Biochemist: The target is an ABC transporter from Desulfovibrionales, possibly just one domain of it: MRSFLCFFALVCLAACSTTSQHKPGDFQAPVQRGLEENSTIERPFQVNDPWEGFNRNMYHFNAQLDRYVYLPVVRVYEQVLPDSVQKGISNIFNNLKEIPIFVNSVLQGKAKKASVSLGRFIFNTTIGLGGIMDVLGNGGIPQENEDFGQTLGFWGVPPGPYLVLPVFGPSNMRDTAGLVPNAAMTLNPADFVFDGLSWTVRSSASLGVYAVWAVDARHQIKFRYYETGSPFEYQLVRFLYMKKRELDIAK

The starting minibinder is: MSLEEVLKEFKKFLKENNKDPLYEEVLKEVELYLKNIDEFSEEEKEDFKEFFKLMFEYFKKRR

Backbone model:
């Protein structure tokens, strides 16, 4: 539990020291600087980032998207719904994540994680009323952390170049390639539920669910772009992402 | 403060709170920078000082 949520929470907490990003009037990104210079000295904080120019532009695009669209929508969601409803929604979507967590745990041969994920899914779906309540989490059994990017890494696929994705944020080539299979592990079971509805109701319900899912996903993430105010935030986030993914694979 | 002093204080902090694998990874990086400190130009030392101050503040708040 602590490793994932603590990482995202700590990024958000570090960002609280940068209130200057939220000054009245204009959105102003801090001036960003590179650490790399014309030097032959090996630098231990280096990350394989051949597309740094693109990644910095995408980082800025995500900050703009967050400021003008994504976070305002999340803020309305947080104000319109009671906290208990927000928690229930988060629990339902997190319960769906047990499916790819289980599959990826099996693919990595991690029997303990697979058993925990299966048990969490069964109990939280049944006793937890379809996932509304995180019964096992409240009982001290937190959700495991697995995805297909980690499975690829466990199988020996190197991370490849660092990549900042539009909307999704920090990633790398391996983890980006892992997004599609991981999403398929989650979305196929969800589509099974919707197939029992009429075509008109199914289409409208699917759009509504995916919209709420996107809002809930951002609601759960405390990270804020440019909240540190530092010219070196890009390098900090890049380093922390790549190291966290390395550690996640080794667990 | 100099880069060397920042790195030494950060190293001390990381060792005192060494219960998280991320702290171990960062400690390795801090020690490597300390080992190579004489090979950096003054401009590089200033940039690294600011970066390690940022990292140090991040880990202090993480605690």
């Amino acid at each position: 539990m602590r490793s994932f949520l603590c990482f995202f929470a700590l990024v958000c907490l570090a960002a609280c020291s940068t209130t200057s990003q939220h000054k009245p009037g204009d959105f102003q990104a801090p001036v960003q600087r590179g650490l790399e210079e014309n030097s032959t000295i090996e630098r231990p904080f280096q990350v394989n980032d051949p597309w740094e120019g693109f990644n910095r532009n995408m980082y800025h695009f995500n900050a703009q998207l967050d400021r003008y669209v994504y976070l305002p929508v999340v803020r309305v969601y947080e104000q319109v719904l009671p906290d208990s409803v927000q928690k229930g929604i988060s629990n339902i979507f997190n319960n769906l994540k047990e499916i790819p967590i289980f599959v990826n745990s099996v693919l990595q041969g991690k029997a303990k994680k697979a058993s925990v994920s299966l048990g969490r899914f069964i109990f939280n779906t049944t006793i937890g009323l379809g996932g509304i309540m995180d019964v096992l989490g409240n009982g001290g059994i937190p959700q495991e952390n697995e995805d297909f990017g980690q499975t690829l890494g466990f199988w020996g696929v190197p991370p490849g170049p660092y990549l900042v994705l539009p909307v999704f944020g920090p990633s790398n080539m391996r983890d980006t390639a892992g997004l599609v299979p991981n999403a398929a592990m989650t979305l196929n079971p969800a589509d099974f539920v919707f197939d029992g509805l009429s075509w008109t109701v199914r289409s409208s319900a699917s759009l509504g669910v995916y919209a709420v899912w996107a809002v809930d996903a951002r609601h759960q993430i405390k990270f804020r772009y440019y909240e540190t105010g530092s010219p070196f935030e890009y390098q900090l986030v890049r380093f922390l992402y790549m190291k966290k993914r390395e550690l996640d694979i080794a667990k | 403060m100099s880069l060397e002093e920042v790195l030494k204080e950060f190293k001390k902090f990381l060792k005192e709170n060494n219960k998280d694998p991320l702290y171990e990874e960062v400690l390795k990086e801090v020690e490597l920078y300390l080992k190579n400190i004489d090979e950096f130009s003054e401009e590089e030392k200033e940039d690294f000082k600011e970066f390690f101050k940022l990292m140090f503040e991040y880990f202090k708040k993480r605690r």

All structures and binding effects here are model predictions, not experimental findings.

What happens to predicted affinity when L32Y/Y33M is introduced into the binder?

Structural biologist: It holds steady, so the parent stays. In the binder's second helix, Tyr32 rests on the target's Pro44 as leucine did. Met33 also reaches Pro44 but loses tyrosine's contact with Phe45, suggesting that contact is dispensable.

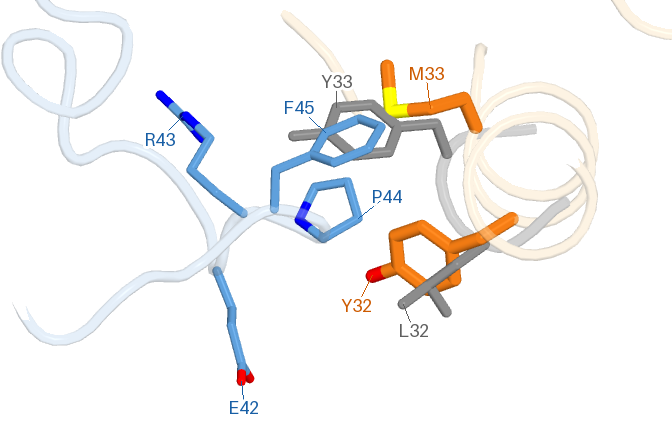
L32Y/Y33M by target Pro44 and Phe45, with old side chains gray, new ones orange and target residues blue. Here and below, any dashes link polar atoms that lie close in one sampled model; some don't hold up in repeat predictions, and the text doesn't count them.

Biochemist: What's the binding verdict on E25G/K61P?

Structural biologist: Unfavorable: weaker predicted binding, with no reliable pose. The parent's Glu25, in the second helix, forms a salt bridge with target Lys243 and touches Leu247; glycine has no side chain for either job. Binder Lys61 has no steady target contact, but proline could disturb the third helix.

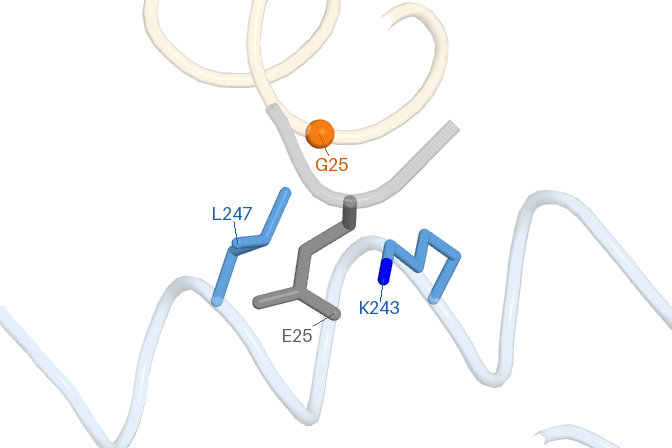
E25G with target Lys243 and Leu247.

Biochemist: L22M/F40Y would impair recognition of the target. True?

Structural biologist: Not true; predicted recognition improves greatly, and this becomes the parent. In the second helix, Leu22 touched only target Leu247, whereas the longer, flexible methionine also lies against Lys243 and Lys244, whose hydrocarbon stems can offer packing surface. In the binder's loop, Phe40 sat on target Ile41, while Tyr40 just grazes Ile41, Glu42 and Pro44. Methionine's reach is a plausible explanation, but neither mutation is tested alone.

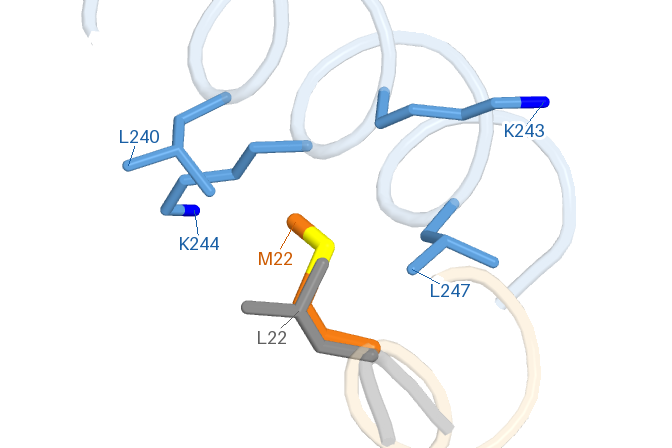
L22M with target Leu240, Lys243, Lys244 and Leu247.

Biochemist: How does affinity respond to P21L/F51Y?

Structural biologist: It is predicted to fall sharply, and no convincing pose emerges. The parent's Pro21, in the second helix, touches target Leu247. Its Phe51, in the third, nestles among target Leu35, Phe45, Phe232, Gln235 and Leu236. A hydroxyl may be unwelcome in that largely nonpolar site, though losing the proline could also matter.

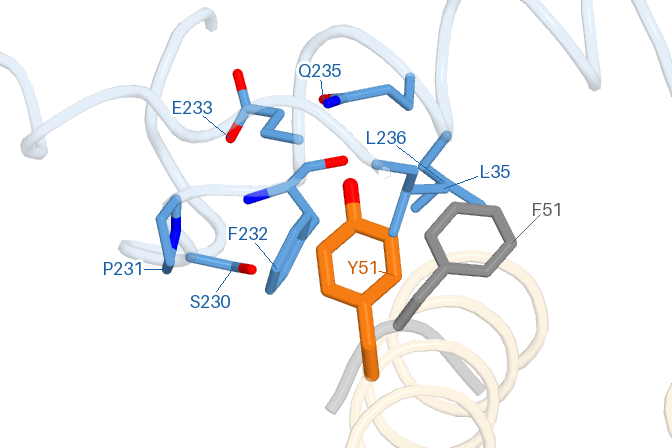
F51Y laid onto the parent's pose, with target Leu35, Phe232, Gln235 and Leu236.

Biochemist: And the verdict on P21W/E29V/Y33W?

Structural biologist: Strongly unfavorable in the prediction, again without a trustworthy pose. The parent's Glu29, in the second helix, lies against target Pro44, Phe45 and Phe239 and hydrogen-bonds to the Phe45 backbone. Valine's side chain cannot make that bond. The tryptophans also add bulk where the parent meets target Leu247 and Pro44.

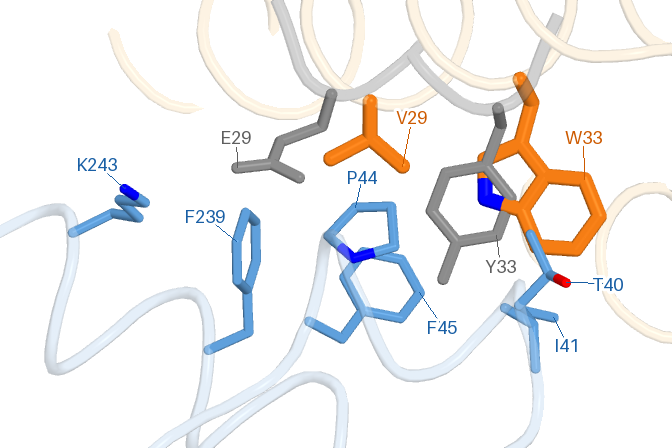
E29V/Y33W with target Pro44, Phe45 and Phe239.

Biochemist: Would E44F/E50Y/F51E impair recognition?

Structural biologist: Yes, predicted recognition suffers, and the pose shifts. All three lie in the binder's third helix. Phe44 trades a salt bridge with target Arg43 for packing on Leu35 and Phe232. Tyr50 leaves target Phe232 for His22, Pro231 and a hydrogen bond to the Thr228 backbone. Glu51 bonds to target Ser230 but loses Leu35, Phe45 and Gln235. Several second-helix contacts vanish too, so the new ones apparently don't compensate.

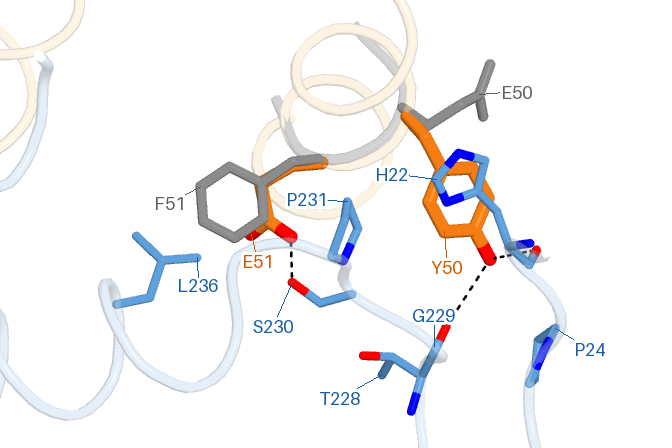
F51E/E50Y with the parent laid onto the new pose, near target His22, Thr228, Ser230 and Pro231.

Biochemist: What does F51W/L54K do to affinity?

Structural biologist: Predicted affinity drops steeply. Although larger, Trp51 keeps only target Phe45 and Phe232. One helical turn along, Leu54 covered target Thr228, Ser230, Phe232 and Leu236, while lysine reaches only Ser230. I infer that an oversized ring, a charge or both fit this greasy patch poorly.

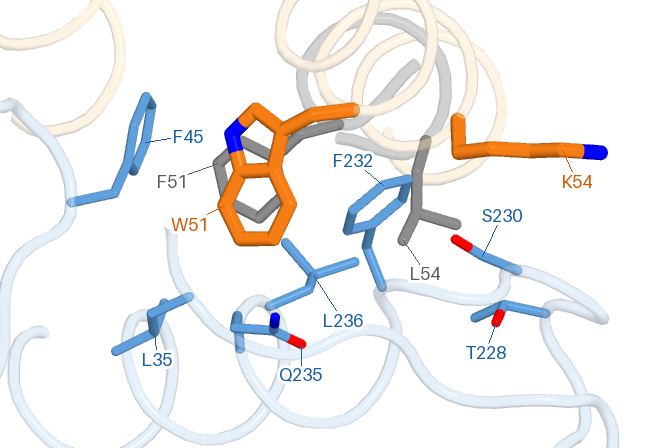
F51W/L54K with target Phe45, Ser230, Phe232 and Leu236.

Biochemist: What's the call on Y33E/F51I/Y58E?

Structural biologist: Much weaker predicted binding, with no dependable pose. The mutant removes aromatic rings from target Pro44 and Phe45, from the site around Phe232, and from Leu240, which the third helix's Tyr58 covered. Glutamates probably suit those nonpolar surfaces badly, and branched isoleucine cannot mimic a flat ring.

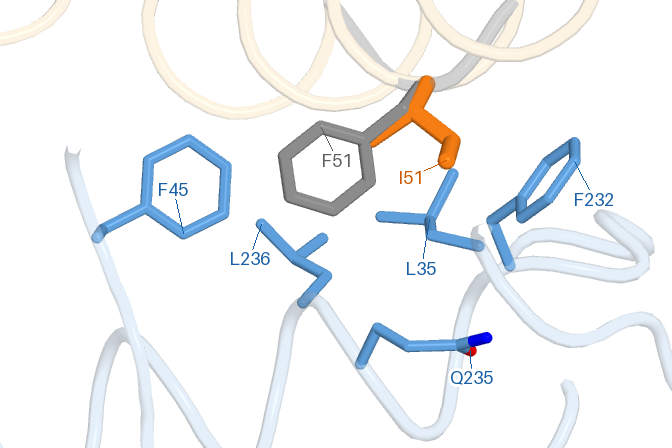
F51I laid onto the parent's pose, with target Leu35, Phe45, Phe232, Gln235 and Leu236.

Biochemist: E25D/F51L would impair recognition. True?

Structural biologist: True, and severely, according to the model. The shorter Asp25 loses the salt bridge to target Lys243 and the packing on Leu247, and sits near the like charge of Glu246. Leu51 only brushes the site that phenylalanine filled. Preserving charge or hydrophobicity seems insufficient without the reach and shape.

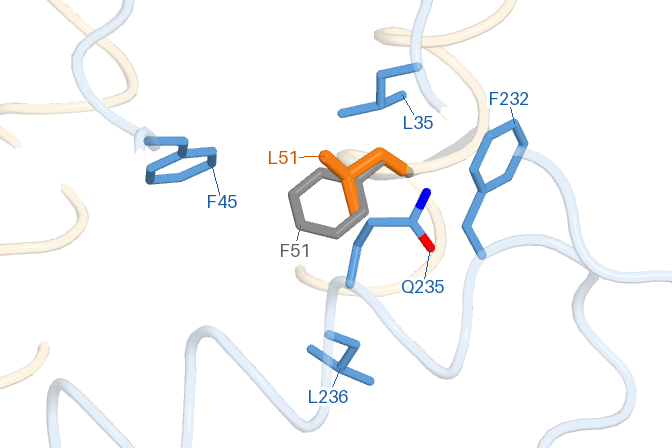
F51L with target Leu35, Phe45, Phe232, Gln235 and Leu236.

Biochemist: Where does affinity go with P21N/M22L/D47S?

Structural biologist: Far down in the prediction, and the pose is unresolved. The mutant replaces both Pro21 and Met22 beside target Leu247, restoring the leucine that earlier had less reach. In the third helix, Asp47 paired with target Arg33 and touched Phe232; serine cannot form that salt bridge. Any of these could contribute.

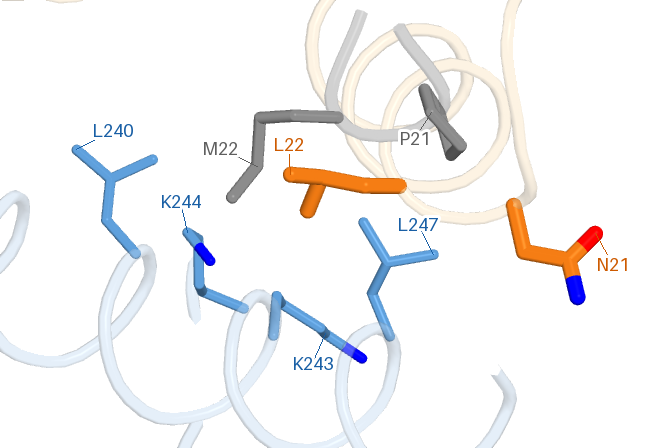
M22L/P21N with target Leu240, Lys243, Lys244 and Leu247.

Biochemist: What's the verdict on E29A/Y40K/F52L?

Structural biologist: Unfavorable: computed binding weakens. Ala29 keeps glutamate's packing partners but loses the hydrogen bond to the target's Phe45 backbone. Lys40 merely skims target Asn38 and Glu42, and Leu52, in the third helix, gives up phenylalanine's contact with Phe45. A looser grip on that target loop may outweigh a new salt bridge from binder Lys61 to target Glu227.

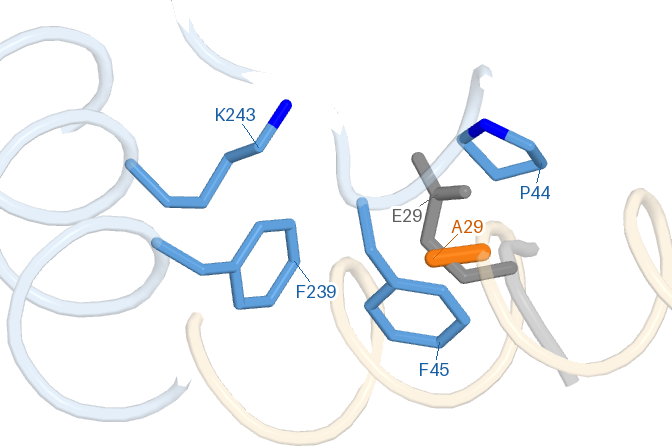
E29A with target Pro44, Phe45 and Phe239.

Biochemist: Would I37K/E39K/Y58F impair recognition?

Structural biologist: No, predicted recognition improves greatly, and this is the new parent. Without the hydroxyl, Phe58 contacts target Leu236 as well as Leu240, a good chemical match. In the second helix, Lys39 settles against target Ile41, which glutamate hardly reached, while position 37 still has no steady target contact. Binder Tyr40 gains a hydrogen bond to the target's Glu42 backbone, although Tyr33 leaves Phe45 and Val26 leaves Phe239. The credit can't be assigned to one mutation.

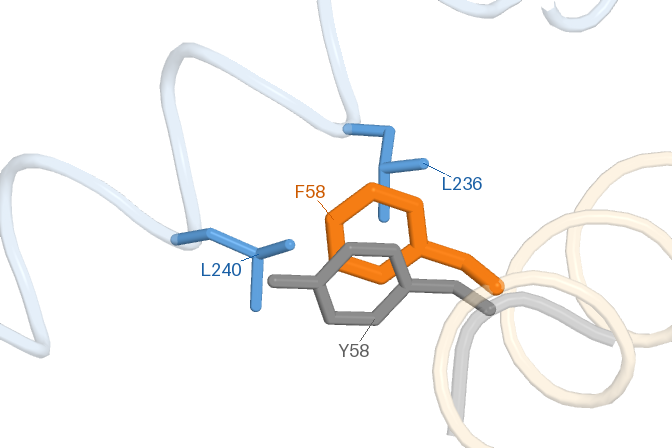
Y58F with target Leu236 and Leu240.

Biochemist: What happens to affinity with E25Y/Y40Q/F52T?

Structural biologist: It is predicted to fall. Tyr25 keeps the packing on target Lys243 and Leu247 and hydrogen-bonds to Glu246, but forfeits the salt bridge. Gln40 loses target Ile41 and the Glu42 backbone bond, and Thr52 loses Phe45. These smaller polar side chains seem poor substitutes for the rings.

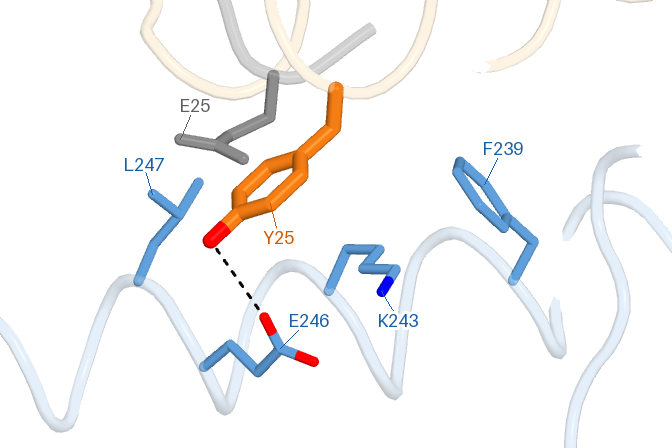
E25Y with target Lys243, Glu246 and Leu247.

Biochemist: And the binding verdict on E29P/M55A?

Structural biologist: Unfavorable: weaker modelled binding. Pro29 sits against target Pro44, Phe45 and Phe239, but lacks the bond to the Phe45 backbone and may strain the helix. In the third helix, Met55 spanned target Phe45 and Leu236; alanine scarcely reaches Leu236, probably leaving a gap.

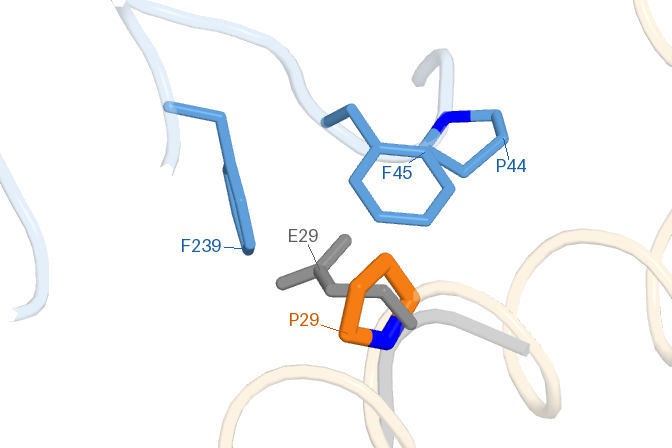
E29P with target Pro44, Phe45 and Phe239.

Biochemist: E29W/D47Q/F58M would impair recognition. True?

Structural biologist: True; the predicted loss is large. Trp29 also packs without bonding to the target's Phe45 backbone. Neutral Gln47 retains target Phe232 but loses Arg33, and Met58 retains Leu240 but loses Leu236. Binder Phe51 and Leu54 shed contacts too, suggesting a poorer fit along the third helix.

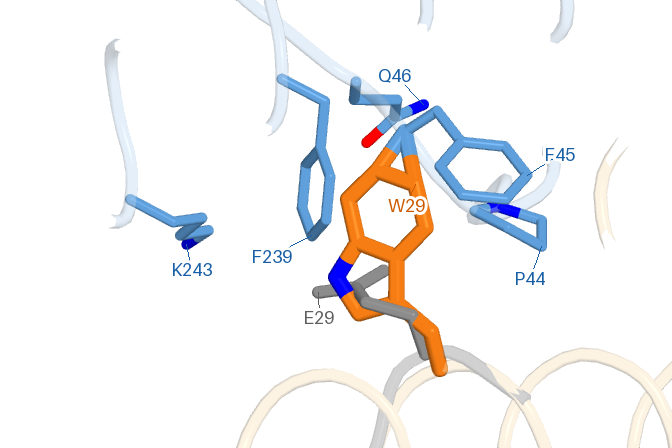
E29W with target Pro44, Phe45 and Phe239.

Biochemist: How does affinity fare with E25L/Y33D/E50W?

Structural biologist: It falls sharply in the prediction. Leu25 packs against target Lys243 and Leu247 but cannot form the salt bridge. Asp33 rests on target Pro44, which tyrosine by now only grazed, and Trp50 meets Phe232 as glutamate did. Binder Met22 loses target Leu240, and Tyr40 loses its bond to the Glu42 backbone. The missing polar links may matter, though they don't clearly explain so large a drop.

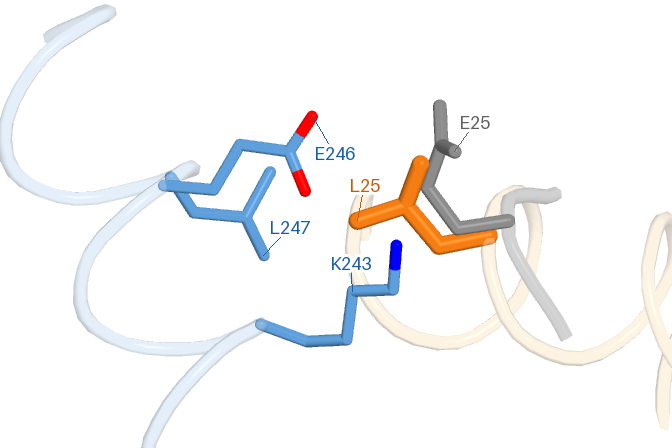
E25L with target Lys243, Glu246 and Leu247.

Biochemist: Which design is best overall?

Structural biologist: The one combining L22M/F40Y with I37K/E39K/Y58F. It has a confidently modelled interface and is predicted to bind far better than the starting design.

Its sequence is: MSLEEVLKEFKKFLKENNKDPMYEEVLKEVELYLKNKDKYSEEEKEDFKEFFKLMFEFFKKRR

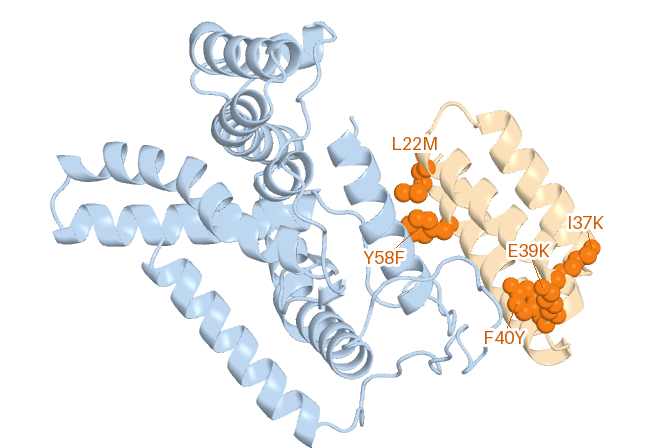
The final complex, with the target pale blue, the binder pale orange and side chains that differ from the start as orange spheres.

Biochemist: So what does this target want from a binder?

Structural biologist: The mutations always come in groups, so individual preferences are inferences. The predictions favor a nonpolar third-helix face on the binder: Phe51 in the site formed by target Leu35, Phe45, Phe232, Gln235 and Leu236, supported by Phe52, Leu54 and Met55, with Phe58 across target Leu236 and Leu240. They also favor the binder's Pro21 and long Met22 by target Leu247, and its Lys39 and Tyr40 against target Ile41.

Around that core, they favor acidic binder side chains that reach specific target partners: Glu25 to Lys243, Glu29 to the Phe45 backbone, Glu44 to Arg43, and Glu43 and Asp47 to Arg33. Binder positions 32 and 33 tolerate at least one pair of uncharged substitutions.

They argue against replacing binder Phe51, even with a close relative, against charging or shrinking the nonpolar face, against prolines within the binder's helices, and against giving up the polar bonds of Glu25 and Glu29 for packing alone.